# Binding an anticodon-binding domain, side chain by side chain

Our target is an anticodon-binding domain-containing protein from flowering plants (Mesangiospermae), possibly just one domain of it. The site combines one face of a helix with nearby loops and strands.

Target sequence: MFAILLEHYKGKWPFWLSPRQAIVCPVSEKSQAYGLKVRDLLHDAGYYVDADLSDRKIDKKVREAQLAQYNYILVVGEKEAVTGQVSVRVRDKAEHSVMNTEDLLTHFKAEIAAYH

Our starting minibinder, 71 residues long: GVIRELEELIKKISKENYDDEMIEEFRILVRKVKNDGSERNRRELREFIRREGQLFVGENFERVMELYRRV

Co-folded model of the target and the binder:
């Protein structure tokens, strides 16, 4: 079973099966605490979420997250920290969206229920 | 025009947490188009924006993609 699924998905796991559902990428040290709060919120809700707390530049963080095939890349800067929002990137989609953390959780729940 | 707006965007992102080598390449490519608006130079700038602009975050992403369509 695992070998068949691994070969089928080639590391591009659907969200409901993914070991790397999301990664939170703070734009700089100024949003790191908020980024951790977002990561912990999603983790406590049962999702596999990492946080890139390195001092790398934001474009490098996003590139590495894309190469690692995270289903969601969650970018948070100072604006997001003040408004309680997250900039959301979906793997293989060009569009970006902004949503608060409550809406993000609702979105993730819907994606699991739909087997996406 | 679009070149002046690109220069303003580069100035903005230079004050933010983006990779210095990426910013310098962007600046060079915009300068090349400013000095010589040939299709070759424009194509190189568009290819850079396609490759690197998708890594921009927040309003910088929307802005660079808007300008991309005008290059």

The target helix offers hydrophobic Ile58 and Val62 among polar Asp59, Lys60, Arg63 and Gln66. The binder meets the start of that helix with a loop, Asn17 to Asp19. A second stretch, from the binder's third helix into its fourth, lies farther along and reaches target Val75, Arg89 and His96.

Every structure and binding effect here is computed, not measured. At each step we edit the best design so far, the current lead, and compare the result with it.

## 1. Positions 54 and 61

With isoleucine in place of both Gln54 and Phe61, the binder is predicted to bind far less strongly. Gln54 hydrogen-bonds to target Gln66, and Phe61 rests against target His96. Isoleucine offers neither an amide nor a ring, but the variant has no reliable placement, so the cause is uncertain.

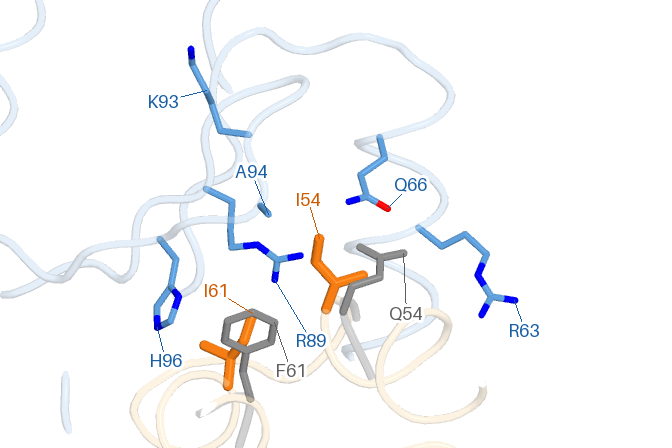
Isoleucine in place of Gln54 and Phe61, with old side chains gray, new ones orange, and target residues, including Gln66 and His96, blue. Only one of the repeated predictions is pictured each time, with dashes for its possible hydrogen bonds; only those that persist from model to model count as bonds in the text.

## 2. Positions 19 and 61

Glutamate in place of Asp19, with methionine in place of Phe61, makes the modelled binder much less sticky. Asp19 lies against target Lys57 and Lys60. Glutamate keeps the charge, so its extra length or the missing ring at 61 may matter. We get no dependable structure to check.

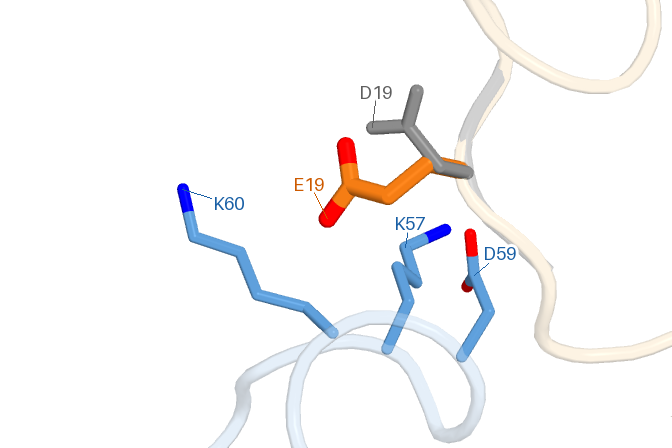
Glutamate in place of Asp19, near target Lys57, Asp59 and Lys60.

## 3. Positions 20, 54 and 62

For glutamate in place of Asp20, glycine in place of Gln54 and lysine in place of Glu62, the prediction is severely impaired binding. No clear binding mode emerges. Of the three original residues, only Gln54 steadily touches the target, so I suspect the glycine, which removes an amide and can loosen a helix.

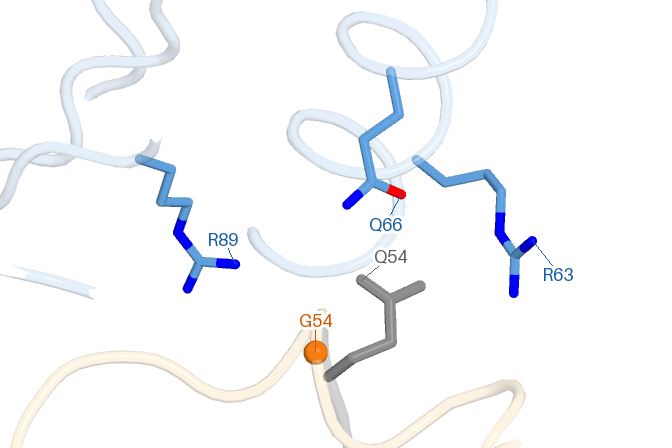
Glycine in place of Gln54, near target Arg63, Gln66 and Arg89.

## 4. Positions 19, 54 and 56

Glutamate in place of Asp19, glycine in place of Gln54, alanine in place of Phe56: computed to be highly unfavorable. All three positions make backbone hydrogen bonds, 19 to target Asp59 and the others to target Arg89. Such bonds could survive new side chains, yet the docking becomes uncertain.

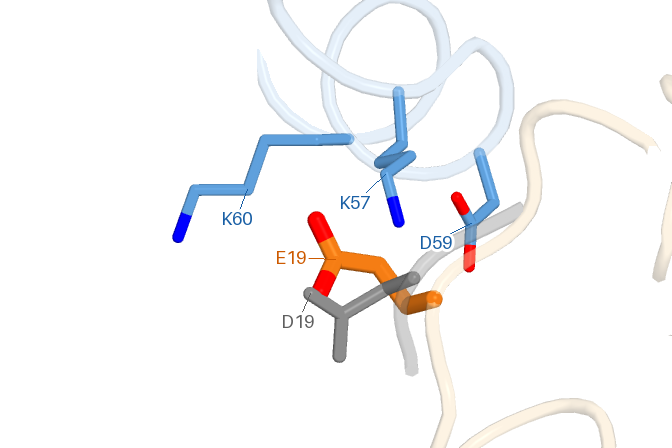
Glutamate in place of Asp19, beside target Lys57, Asp59 and Lys60.

## 5. Positions 17, 18 and 61

Next come valine in place of Asn17, methionine in place of Tyr18 and histidine in place of Phe61. Predicted outcome: a large loss of affinity. Asn17 hydrogen-bonds to the backbone of target Val27, which valine's side chain cannot do, and Tyr18 covers target Ile58 and Asp59. Without a trustworthy complex, any of the three edits could be responsible.

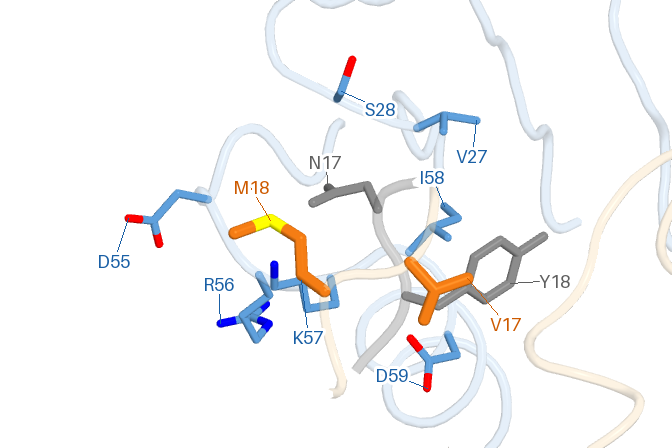
Valine in place of Asn17 and methionine in place of Tyr18, overlaid on the earlier pose near target Val27, Ile58 and Asp59.

## 6. Position 51

If we put tryptophan in place of Arg51, the binder is expected to bind far more weakly. Arg51, in the third helix, hydrogen-bonds to target Arg63 through its backbone. That contact doesn't explain why the variant finds no convincing fit.

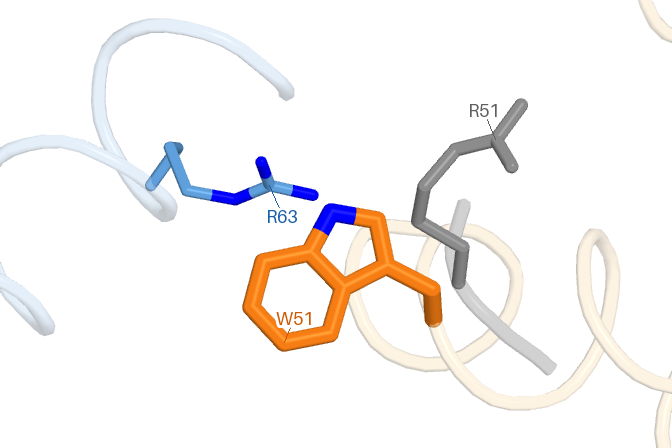
Tryptophan in place of Arg51, near target Arg63.

## 7. Positions 52 and 54

Aspartate in place of Glu52 and lysine in place of Gln54 leave the modelled binder far less sticky. Glu52 sits near target Asp59, a like charge, and aspartate is still negative. Lysine may be repelled by target Arg63 and Arg89, though its placement is unresolved. The starting design remains the current lead.

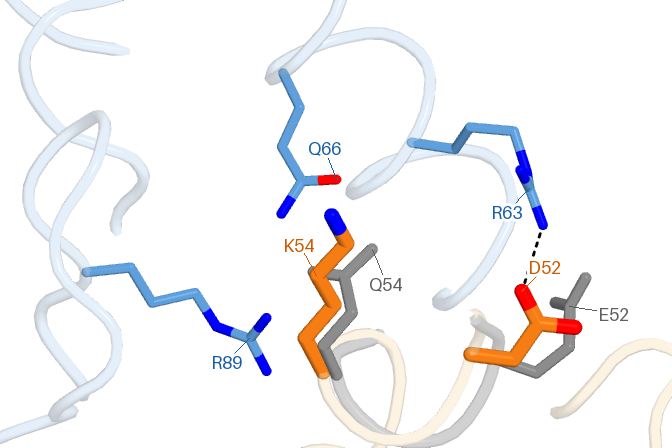
Lysine in place of Gln54 and aspartate in place of Glu52, near target Arg63, Gln66 and Arg89.

## 8. Positions 56 and 61

For leucine in place of Phe56 and tyrosine in place of Phe61, the prediction is improved binding. Leu56 keeps the backbone bond to target Arg89. Tyr61 still leans on target His96 and adds a hydrogen bond to the backbone of target Ala94, a plausible benefit of its hydroxyl.

Elsewhere, binder Asn17 gains a hydrogen bond to target Lys57, and binder Glu52 no longer sits close to target Asp59. We cannot divide the credit, and both edits enter the current lead.

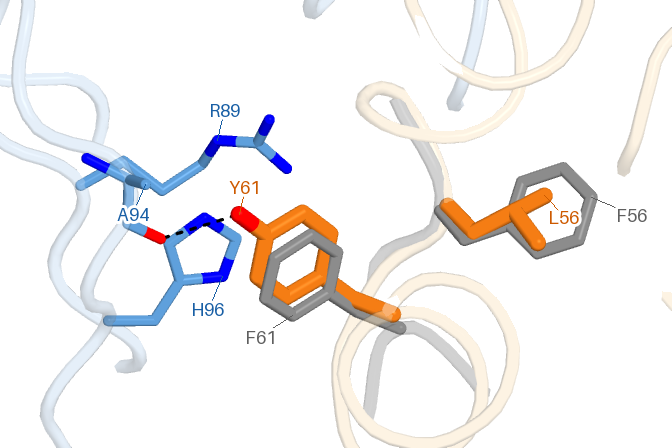
Tyrosine in place of Phe61 and leucine in place of Phe56, near target Arg89, Ala94 and His96.

## 9. Positions 19 and 40

Phenylalanine in place of Asp19, glutamate in place of Arg40: strongly unfavorable in the calculation. The complex is poorly defined. Arg40 has no lasting target contact, so the likelier cause is trading a small acid for a bulky ring beside two target lysines.

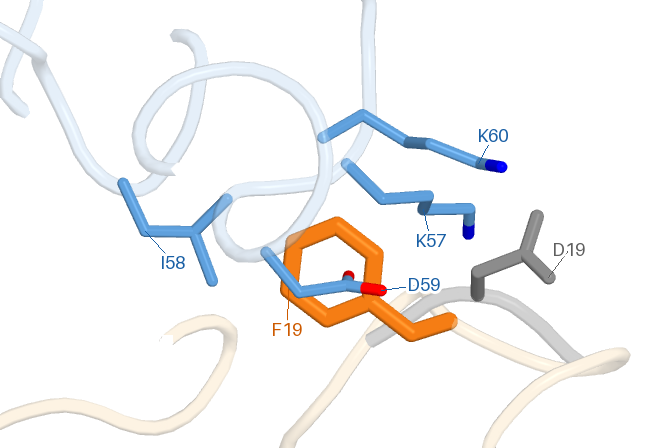
Phenylalanine in place of Asp19, overlaid on the earlier pose near target Lys57 and Lys60.

## 10. Positions 18 and 19

Now take lysine in place of Tyr18 and arginine in place of Asp19. Predicted affinity falls sharply. No secure pose appears, perhaps because the loop loses its ring against target Ile58 and brings two positive charges toward target Lys57 and Lys60.

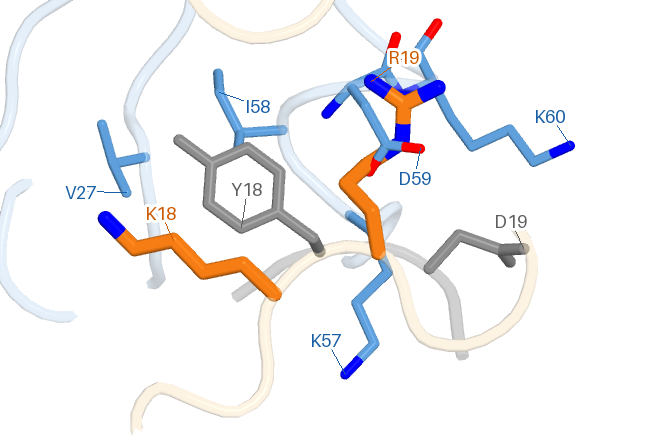
Arginine in place of Asp19 and lysine in place of Tyr18, overlaid on the earlier pose near target Lys57, Ile58 and Lys60.

## 11. Positions 17 and 55

With glycine in place of Asn17 and tyrosine in place of Leu55, the binder is predicted to hold far less tightly. Gly17 keeps the backbone bond to target Ile58 but loses the contacts with target Val27 and Lys57. Tyr55 retains leucine's packing against target Asp59, Val62 and Arg63, and adds Gln66. A salt bridge from binder Glu52 to target Arg63 also disappears.

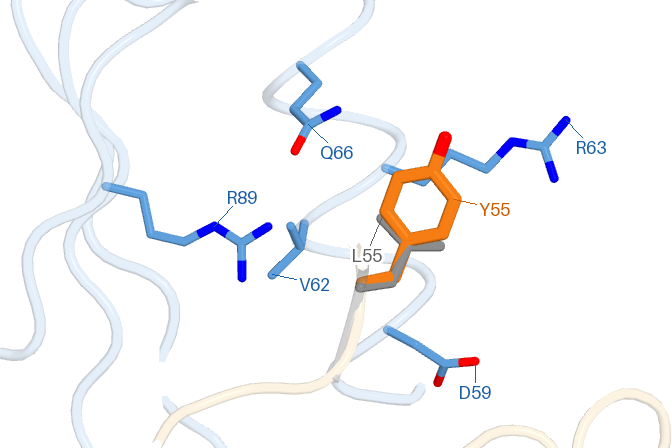
Tyrosine in place of Leu55, near target Asp59, Val62, Arg63 and Gln66.

## 12. Position 54

Glutamate in place of Gln54 renders the modelled binder much less sticky. The backbone bond to target Arg89 survives, but the bond to target Gln66 goes and the binder shifts. Glutamate cannot donate a hydrogen bond as glutamine can, which may matter in this setting.

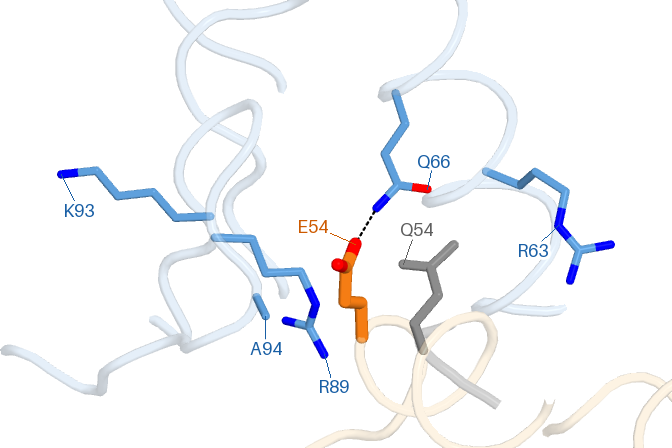
Glutamate in place of Gln54, near target Arg63, Gln66 and Arg89.

## 13. Position 55

For tyrosine in place of Leu55 alone, the calculation gives improved binding. The ring spans target Asp59, Val62, Arg63 and Gln66, and this broader packing seems to outweigh losing binder Glu52's salt bridge. Tyr55 joins the current lead. Step 11 differs only by Gly17, so we can trace that loss to removing Asn17's side chain.

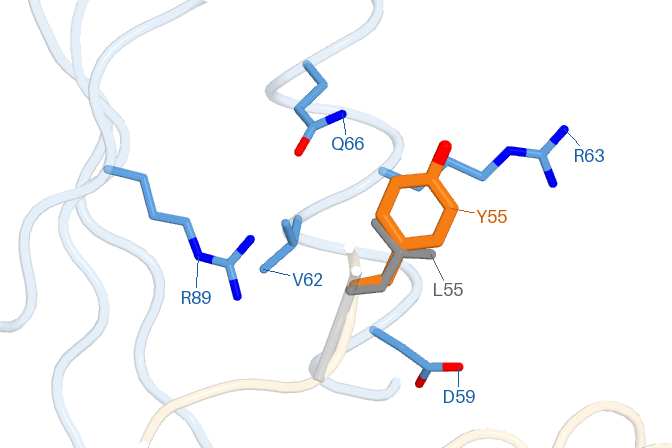
Tyrosine in place of Leu55, beside target Asp59, Val62, Arg63 and Gln66.

## 14. Positions 14, 54 and 65

Glutamate in place of both Ser14 and Gln54, lysine in place of Met65: computed to be favorable. Position 14 makes no steady contact before or after, and Lys65 only grazes target Ala94. Unlike in step 12, Glu54 keeps the bond to target Gln66. Neighboring Tyr55 may help hold it there, but the contacts don't clearly explain the gain. All three edits carry forward.

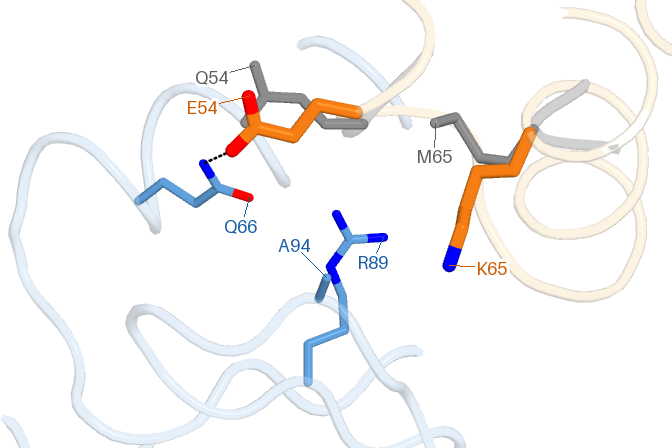
Glutamate in place of Gln54 and lysine in place of Met65, near target Gln66, Arg89 and Ala94.

## 15. Positions 54, 55 and 61

Consider methionine in place of Glu54, leucine in place of Tyr55 and phenylalanine in place of Tyr61. Predicted outcome: much lower affinity. Positions 54 and 55 both let go of target Gln66, and 61 loses its bond to target Ala94. Binder Glu59's salt bridge to target Lys79 also breaks. Binder Glu52 regains its bridge and Asn17 its packing against target Lys57, apparently without compensating.

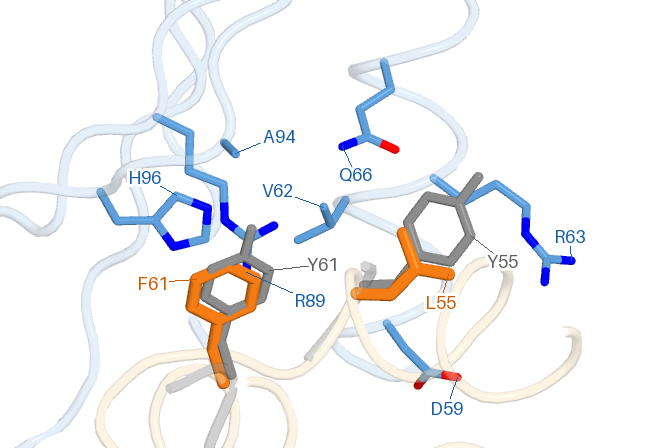
Leucine in place of Tyr55 and phenylalanine in place of Tyr61, near target Gln66, Ala94 and His96.

## 16. Positions 56 and 65

With isoleucine in place of Leu56 and leucine in place of Lys65, binding is expected to be far weaker. Ile56 keeps the backbone bond to target Arg89, but position 65 stops brushing target Ala94, and binder Glu54 loses its bond to target Gln66. Isoleucine's branching near the backbone might distort the loop, though neither edit is tested alone. The current lead stands.

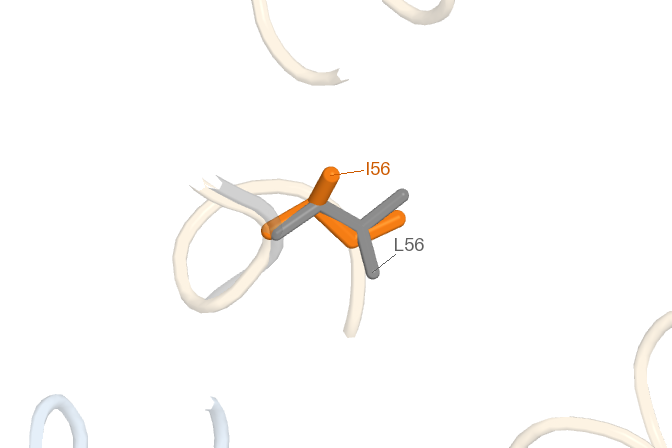
Isoleucine in place of Leu56, with no target residue near enough to draw.

## What this target asks of a binder

The best design comes from step 14 and is predicted to bind far better than the start. It carries Glu14, Glu54, Tyr55, Leu56, Tyr61 and Lys65.

Final sequence: GVIRELEELIKKIEKENYDDEMIEEFRILVRKVKNDGSERNRRELREFIRREGEYLVGENYERVKELYRRV

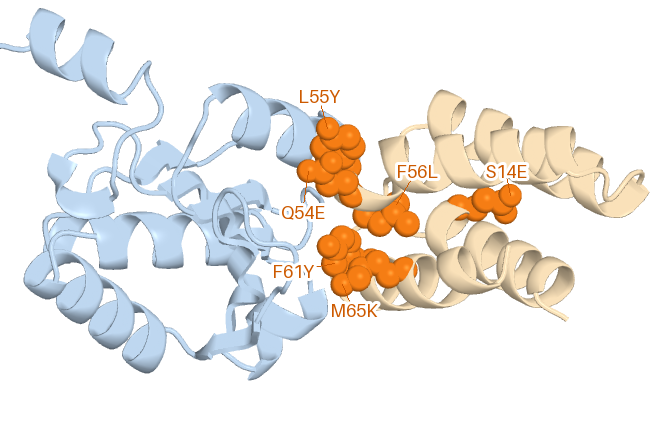
The final complex, with the target pale blue, the binder pale orange and side chains that differ from the start as orange spheres.

In the binder's first contact loop, the predictions favor an amide at 17 for target Val27's backbone, a ring at 18 over target Ile58, and a short acid at 19 beside target Lys57 and Lys60. The evidence for 18 and 19 comes only from combined edits.

In the second stretch, they favor a polar residue at 54 that keeps its bond to target Gln66, tyrosine at 55 across the target helix, and tyrosine at 61 for target Ala94 and His96. Leu56 offers its backbone to target Arg89, hydrophobic Val57 meets target Ile58 and Val75, and acidic Glu59 pairs with target Lys79.

They disfavor glycine at 17, tryptophan at 51, and combinations that put bulk or positive charge at 19 or give up the bond to target Gln66. And as Glu54 and Tyr55 show, an edit's predicted outcome depends on what accompanies it.